# Helical Surface Recognition by a Nanobody Against an Addiction Module Antidote Protein

The surface covered by the binder is mostly helical. Tyrosines and small nonpolar residues lie among several acidic side chains, and a nearby loop adds to the edge. The target is the addiction module antidote protein, and the binder is a nanobody, a single antibody domain that makes contact mainly through three loops, CDR1, CDR2 and CDR3. Every structure and every binding outcome described here comes from computation; none has been measured at the bench.

Target sequence: MKKSVSYKDYLSKSLKDPSAAAEYLNAALEEGNEAFTLALKDVVKALGGSVSHIASQANLNRESLYKTLSVKGNPHLRGLNAIIKSLGLQLHITPRP

Starting nanobody sequence: QVQLVESGGGLVQAGGSLRLSCAASGSISRIFAMGWYRQAPGKERELVAAIRIRSGTPYYADSVKGRFTISRDNAKNTVYLQMNSLKPEDTAVYYCAANVVAQSGLYWGQGTQVTVSS

This is the structural model for those sequences.
Amino acid sequence: MKKSVSYKDYLSKSLKDPSAAAEYLNAALEEGNEAFTLALKDVVKALGGSVSHIASQANLNRESLYKTLSVKGNPHLRGLNAIIKSLGLQLHITPRP
Amino acid sequence: QVQLVESGGGLVQAGGSLRLSCAASGSISRIFAMGWYRQAPGKERELVAAIRIRSGTPYYADSVKGRFTISRDNAKNTVYLQMNSLKPEDTAVYYCAANVVAQSGLYWGQGTQVTVSS
């Protein structure tokens, strides 16, 4: 059977590592803004117990944070930057090849 | 969707080697990581090794470190698991799996049997 299966997940463990999280988010951004927002939600969920701290940094409660990072969410740049910094990450702009 | 096809399983004596292959096809640009899980009879499926496709950064379970090597050939969209110094406890069905960006769950291959005789 070749369908997705829920389970104790390499992704969930990997995304606690900032290096893997950055790689995942950058790959998602190459797909587009919606993929990036959803990937950011994956990274936030992987941190588990730090979610309330991340929400506070973005001036949101826990449930509003998850809604902001949903398919229909559209975080403002200020909020996005706050979330990225709370994850131990940093945004950089590089020239396109 | 992503399709994964494993090959390279078989029967081998303890101390021997096998090389597993997993070829990915379909929507492969979205794959973040590929890897190998194994399931012995009556046990839960466990992660053995994984590799991040873009960076090539590997991960190994403690039980296989130093004996197994995961690698990739991005031109062929294929990941390999070189299994050396095999032990009877390595006997299991080995499943290729892929993580896709911004998608929960894993894509799975059909599995390939590895049997290590003592």

Residues are numbered sequentially along each chain, not by an antibody scheme. In the starting design, CDR1 and CDR2 face the acidic side of the site, where binder Arg30 lies against target Glu31 and binder Arg52 forms a salt bridge with target Glu23. Binder Val101 and Ala102, in CDR3, cover the stretch from target Tyr24 to Ala39. Binder Leu106 and the framework residue Trp108 rest on target Tyr7.

## The CDR2 tip over Glu23 and Glu30

The first design puts isoleucine in place of Arg54 and proline in place of Ser55, both in CDR2. In the starting design, Arg54 lies against target Ala27 and forms a salt bridge with target Glu30, while Ser55 hydrogen-bonds to target Glu23 through both its backbone and its side chain. The double replacement is predicted to be deleterious, and the starting design remains the current lead. The model finds no reliable placement for the variant, so there are no new contacts to interpret. One tentative reading is that two side chains unable to hydrogen-bond suit this acidic stretch poorly, but the two effects cannot be separated.

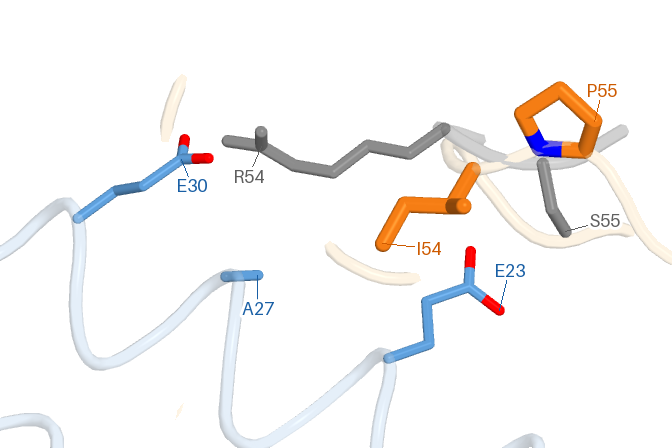
Isoleucine in place of Arg54 and proline in place of Ser55, laid onto the earlier design's pose, with the old side chains gray, the new ones orange and target Glu23, Ala27 and Glu30 blue. Here and below, any dashes link polar atoms that lie close in one sampled model; the text follows the consensus of the predictions, so the two can differ.

The next design returns to Ser55, now replaced by asparagine, and adds serine in place of Gly105 in CDR3. Ser55 has the two hydrogen bonds to target Glu23 just described; Gly105 only grazes target Ser4. The pair is predicted to be neutral, and the lead does not change. Asn55 makes only slight contact with Glu23, Ser105 touches Tyr7 lightly, and binder Ala102 loses its contact with target Leu38. Asparagine is still polar, which may help the site tolerate it, although the contacts alone would have suggested a loss.

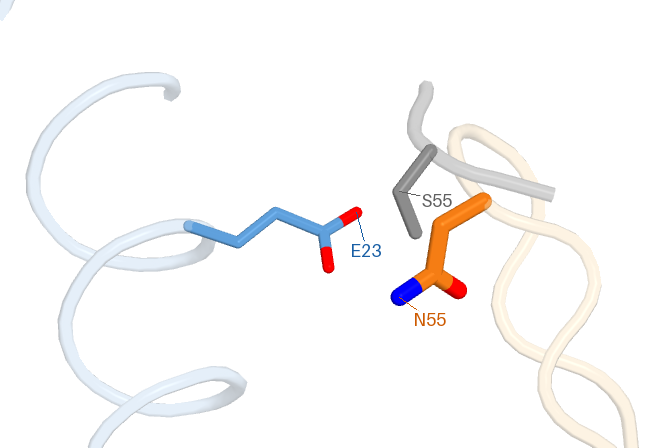
Asparagine in place of Ser55, shown with target Glu23.

## The tyrosine patch at Tyr7 and Tyr10

Here serine replaces Tyr59 at the end of CDR2, and phenylalanine replaces Leu106 in CDR3. Tyr59 rests on target Tyr10, and Leu106 on target Tyr7. The modelled interface improves, and this design becomes the current lead, carrying both replacements forward. Ser59 now scarcely reaches Tyr10, while Phe106 keeps its place on Tyr7. Elsewhere, binder Ser29 gains a hydrogen bond to target Glu31, and Ala102 loses Leu38. An aromatic ring against the Tyr7 ring is a plausible source of the gain, but Ser59 arrived at the same time and may contribute.

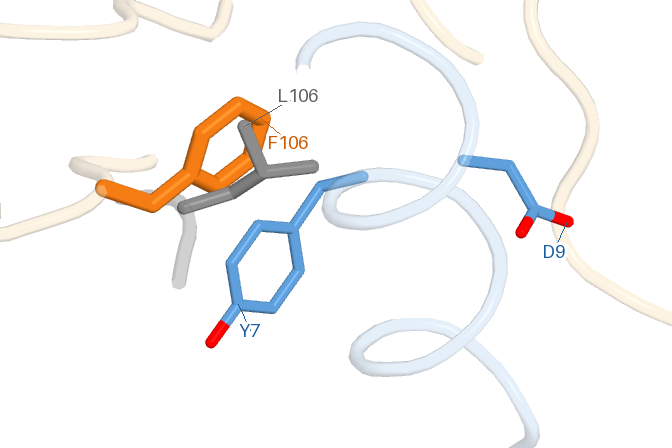
Phenylalanine in place of Leu106, shown with target Tyr7 and Asp9.

The following design tests tyrosine at two aromatic positions, in place of Phe32 in CDR1 and in place of the new Phe106. In the current lead, Phe32 lies against target Leu11, Glu23 and Tyr24, and Phe106 against Tyr7. Predicted affinity is essentially unchanged, so the lead stands. Tyr32 keeps Leu11 and Tyr24 and hydrogen-bonds to target Ser14, whereas Tyr106 leaves Tyr7 and only brushes Ser6 and Lys8. Both replacements preserve an aromatic ring, which may be why so little changes overall.

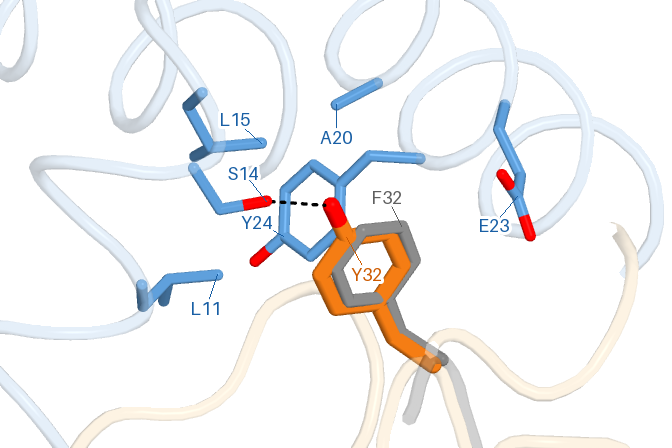
Tyrosine in place of Phe32, shown with target Leu11, Ser14, Leu15, Ala20, Glu23 and Tyr24.

## The acidic patch around Asp17 and Glu23

Attention moves to Arg52 in CDR2. In the current lead it forms salt bridges with target Asp17 and Glu23, hydrogen-bonds to Ser19 and lies against Ala20 and Glu23. One design replaces it with isoleucine and also puts leucine back in place of Phe106, which rests on Tyr7. This design is far less likely to bind, by the model, and is not kept. No dependable pose emerges. Isoleucine carries no charge to answer the two acids, a likely factor, though the change at position 106 may also weigh on the result.

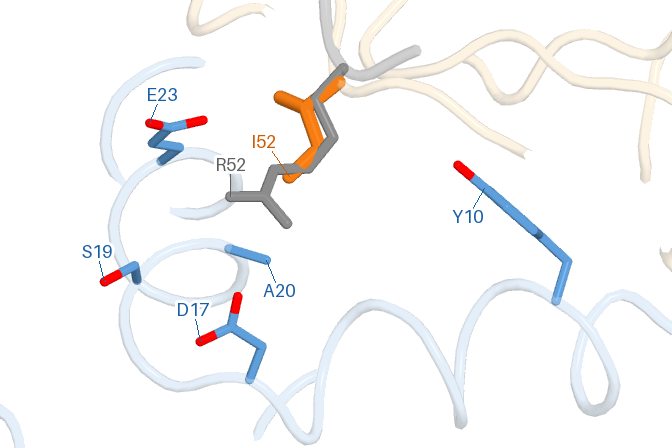
Isoleucine in place of Arg52, shown with target Tyr10, Asp17, Ser19, Ala20 and Glu23.

Another design combines tyrosine in place of Phe32 with serine in place of Arg52. The old residues make the contacts already given: Phe32 with Leu11, Glu23 and Tyr24, and Arg52 with its acidic neighbors. The combination underperforms the lead in silico by a wide margin and is set aside, again without a trustworthy placement. Since Tyr32 is predicted to be neutral when paired with Tyr106, suspicion falls on Ser52, which is polar but uncharged.

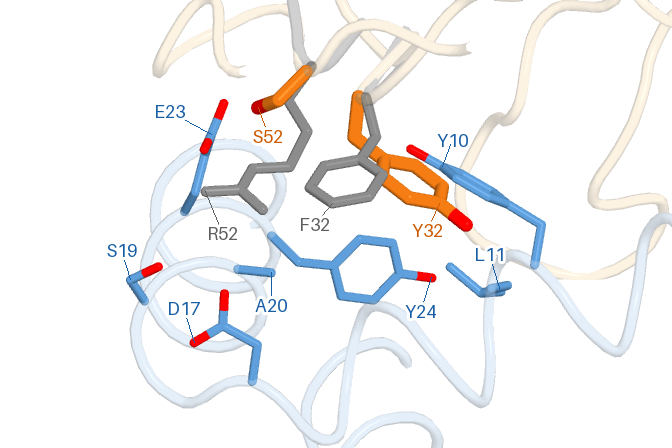
Tyrosine in place of Phe32 and serine in place of Arg52, laid onto the earlier design's pose, with target Tyr10, Leu11, Asp17, Ser19, Ala20, Glu23 and Tyr24.

A gentler exchange keeps the positive charge: lysine in place of Arg52, with methionine in place of the adjacent Ile53, which only skims Glu23. Predicted affinity decreases, and the lead is retained. Lys52 still lies against Glu23 and hydrogen-bonds to target Tyr10 and Ser14, but both salt bridges are gone. Met53 touches Glu23 as lightly as isoleucine did, and binder Tyr37 gains a hydrogen bond to the backbone of target Tyr7. Positive charge alone therefore seems insufficient here; the lost ion pairs probably matter.

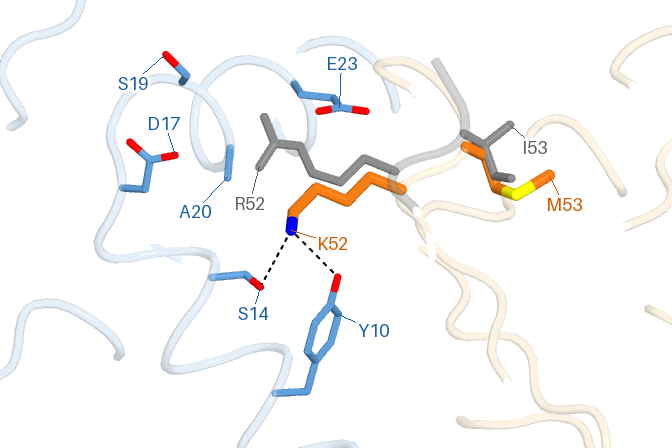
Lysine in place of Arg52 and methionine in place of Ile53, shown with target Tyr10, Ser14, Asp17, Ser19, Ala20 and Glu23.

## From the CDR2 tip to the base of CDR3

The next design places glutamine at Arg54 and valine at Asn99. In the current lead, Arg54 forms a salt bridge with target Glu30, lies against Glu23 and Ala27, and hydrogen-bonds to Glu23 through its backbone. Asn99, in CDR3, only grazes Tyr7, Tyr10 and Leu11. This design outperforms the lead in silico and replaces it, with both changes carried forward. Gln54 keeps only its contact with Glu23, while Val99 settles firmly against Tyr7 and Tyr10. The binder also shifts: Phe32 gives up Leu11 for Ala20, Val101 touches Ala27, Ala102 regains Leu38, and Ser29 loses Glu31. Nonpolar valine facing two tyrosine rings may account for part of the gain, but the pair is not separated.

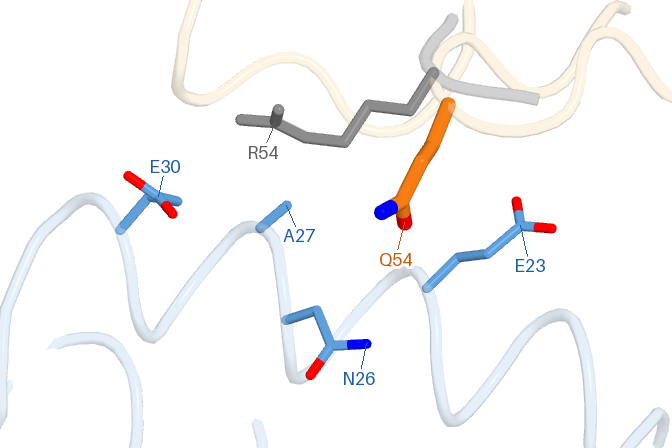
Glutamine in place of Arg54, shown with target Glu23, Asn26, Ala27 and Glu30.

On this new lead, aspartate replaces Ser29 in CDR1 and serine again replaces Arg52. Ser29 now only brushes target Ala27, while Arg52 keeps its salt bridges with Asp17 and Glu23 and its hydrogen bond to Ser19. The model predicts a strongly deleterious effect, and the lead is unchanged. The pose cannot be read with confidence. The pair removes a positive charge and adds a negative one beside an acidic surface, a likely mismatch, though neither half is tested alone.

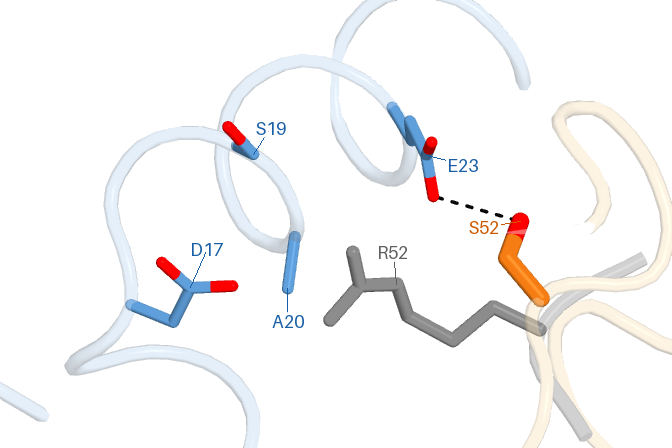
Serine in place of Arg52, shown with target Asp17, Ser19, Ala20 and Glu23.

## CDR1 between Glu31 and Tyr10

Alanine now replaces Arg30, and serine replaces Ala33. Arg30 lies against target Glu31 and pairs with it in a salt bridge; Ala33 makes only marginal contact with target Tyr10. The design is more likely to bind, by the model, and becomes the current lead with both replacements. Ala30 still touches Glu31, Ser33 hydrogen-bonds to Tyr10, and Ser29 recovers its hydrogen bond to Glu31. The polar contact at Tyr10 may outweigh the lost salt bridge, although the two changes were made together.

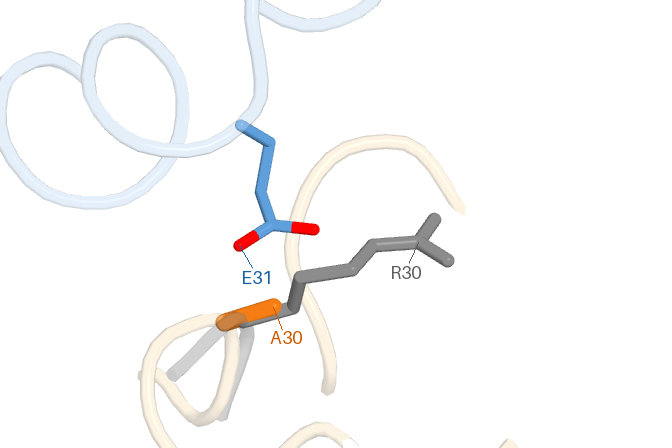
Alanine in place of Arg30, shown with target Glu31.

The same loop then receives histidine in place of Ala30 and glutamate in place of Phe32. Ala30 rests on Glu31, and Phe32 now lies against target Ser14, Ala20, Glu23 and Tyr24. Predicted affinity falls sharply, and the lead is kept. The model offers no reliable pose. Glutamate trades an aromatic ring for a negative charge close to Glu23, where repulsion is a reasonable suspicion; the role of His30 stays open.

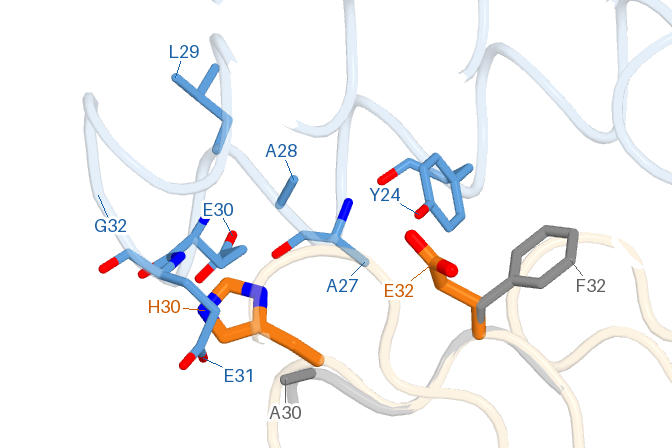
Histidine in place of Ala30 and glutamate in place of Phe32, laid onto the earlier design's pose, with target Tyr24, Ala27, Ala28, Leu29, Glu30, Glu31 and Gly32.

## Phe32 and Val101 around Tyr24

Tyrosine returns in place of Phe32, this time with valine in place of Ser104 in CDR3. Phe32 has the four contacts just listed, and Ser104 scarcely meets Tyr7. The outcome is predicted to be neutral, so neither change is adopted. Tyr32 retains Ala20, Glu23 and Tyr24, adds Leu15 and hydrogen-bonds to Ser14; Val104 touches Tyr7 no more than serine did. The preserved aromatic ring again offers a simple explanation.

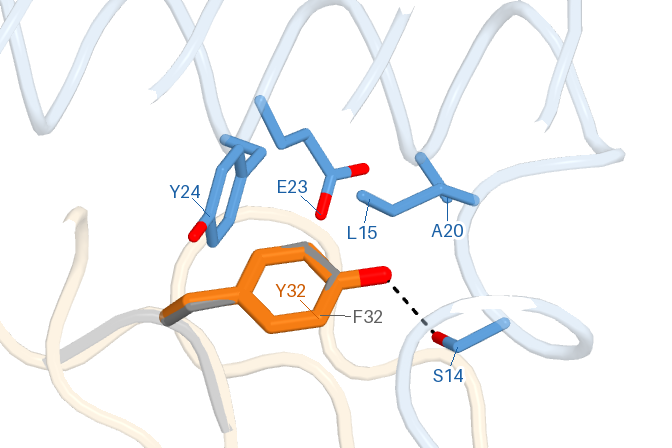
Tyrosine in place of Phe32, shown with target Ser14, Leu15, Ala20, Glu23 and Tyr24.

Isoleucine then takes the place of both Phe32 and Val101. The first contacts Ser14, Ala20, Glu23 and Tyr24; the second lies against Tyr24, Ala27 and Ala28. The modelled interface deteriorates greatly, and the lead survives. Ile32 keeps only Tyr24, while Ile101 retains its three contacts and adds Glu31. Binder Leu47 and Ala50 both lose Tyr10, Ala102 loses its backbone hydrogen bond to Tyr24, and binder Glu44 meets target Lys3. Losing the aromatic ring at position 32 is a likely contributor, but the bulkier residue at 101 cannot be excluded.

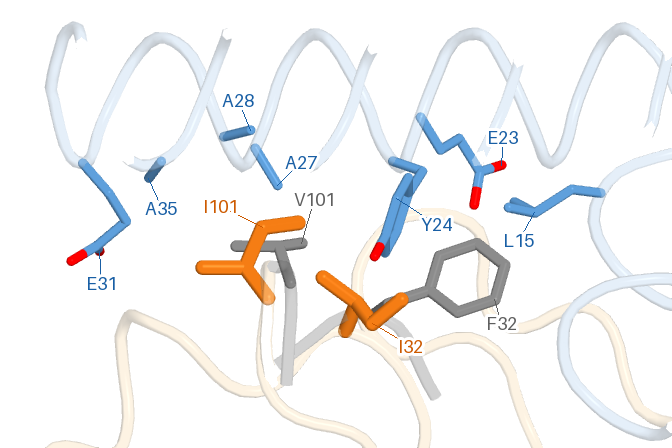
Isoleucine in place of Phe32 and of Val101, shown with target Leu15, Glu23, Tyr24, Ala27, Ala28, Glu31 and Ala35.

Going the other way in size, alanine replaces Val101, with isoleucine in place of Ser104. The old contacts are the same: Val101 on Tyr24, Ala27 and Ala28, and Ser104 lightly on Tyr7. By the model, this design is about as likely to bind as the lead, which stays in place. Ala101 holds all three contacts, and Ile104 still only grazes Tyr7. Ala102 gains Ala39, while Leu47 loses Tyr10. A small nonpolar side chain seems adequate beside the target's alanines.

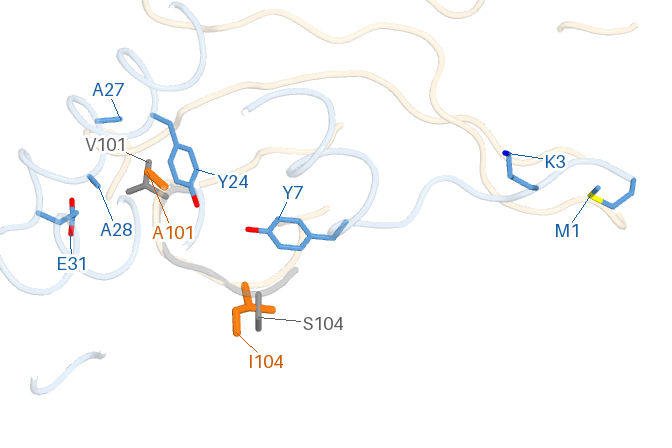
Alanine in place of Val101 and isoleucine in place of Ser104, shown with target Met1, Lys3, Tyr7, Tyr24, Ala27, Ala28 and Glu31.

## The CDR3 tip near Tyr7

Next, tryptophan replaces Ser104 and leucine replaces Phe106. Ser104 still only skims Tyr7, whereas Phe106 now rests on target Ser4, Tyr7 and Tyr10. The design is predicted to be strongly deleterious and is discarded. Trp104 finds no stable partner on the target, Leu106 keeps only Tyr7, and the whole binder shifts. A large side chain without a partner, together with a lost aromatic ring, may explain the fall, but the shares are unknown.

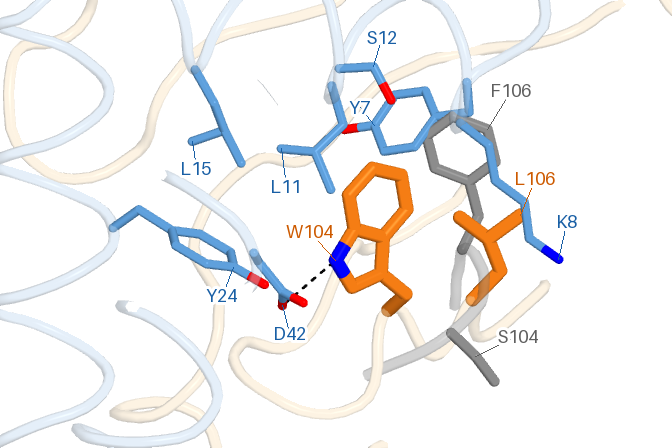
Tryptophan in place of Ser104 and leucine in place of Phe106, shown with target Tyr7, Lys8, Leu11, Ser12, Leu15, Tyr24 and Asp42.

A further design sets proline in place of Ser55 and glycine in place of Ser104. Ser55 hydrogen-bonds to Glu23; Ser104 has its usual slight contact with Tyr7. Predicted affinity drops by a large amount, and the lead holds. Pro55 still lies against Glu23 but without the hydrogen bond, and the backbones of Gly104 and binder Val100 now hydrogen-bond to Tyr7. Phe32 loses Ser14, while Leu47 and Ala50 lose Tyr10. Proline's lack of a polar side chain may contribute, yet these contacts do not fully explain so large a fall.

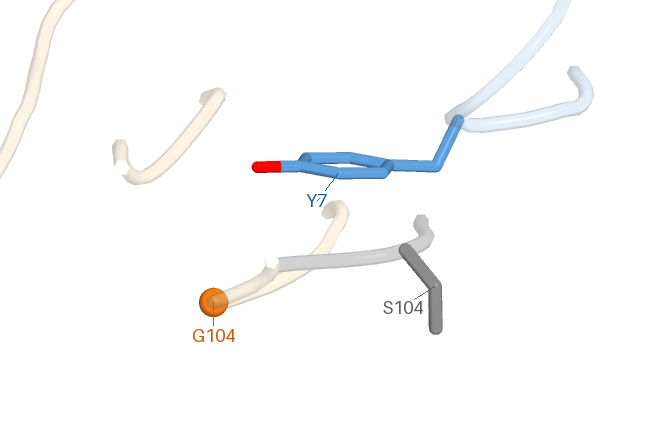
Glycine in place of Ser104, with the old binder laid onto the new pose, shown with target Tyr7.

## The best design

That was the last design tried. The overall best is the lead that introduced Ala30 and Ser33, which also carries Gln54, Ser59, Val99 and Phe106. It is predicted to be far better than the starting design, and its modelled interface is confident.

Best nanobody sequence: QVQLVESGGGLVQAGGSLRLSCAASGSISAIFSMGWYRQAPGKERELVAAIRIQSGTPSYADSVKGRFTISRDNAKNTVYLQMNSLKPEDTAVYYCAAVVVAQSGFYWGQGTQVTVSS

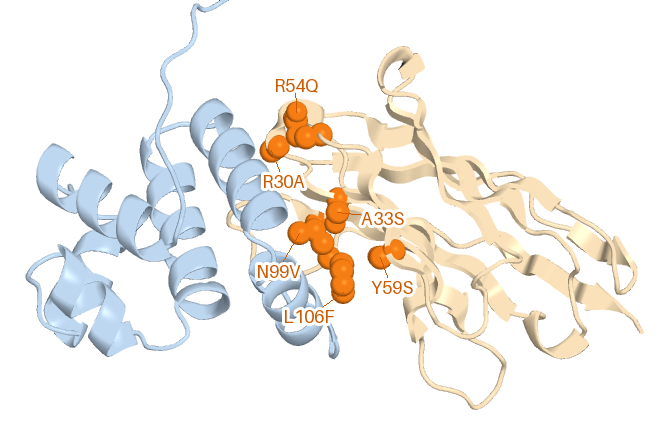
The whole final complex, with the target pale blue, the binder pale orange and the side chains that differ from the start shown as orange spheres.

## What this target wants from a binder

The predictions favor arginine at binder position 52, facing target Asp17 and Glu23. Every design that replaces it falls, even with lysine, although a second change is always present. At position 32 they favor an aromatic ring: phenylalanine and tyrosine appear interchangeable, while the designs with isoleucine or glutamate fare far worse.

Around target Tyr7 and Tyr10, the best design uses Phe106, Val99 and Ser33. Each is supported only as part of a pair, and Leu106, though present at the start, appears in two designs that fall far. Position 101 accepts valine or alanine beside Tyr24, Ala27 and Ala28; isoleucine there is doubtful.

Not every salt bridge seems necessary. Those to Glu30 and Glu31 disappear in designs that improve. At position 55, serine or asparagine looks safer than proline, which features in two losing pairs. At position 104, valine and isoleucine are tolerated, whereas tryptophan and glycine are suspect. Added negative charge in CDR1 is also best avoided, with the caution that it too was tested only in combination.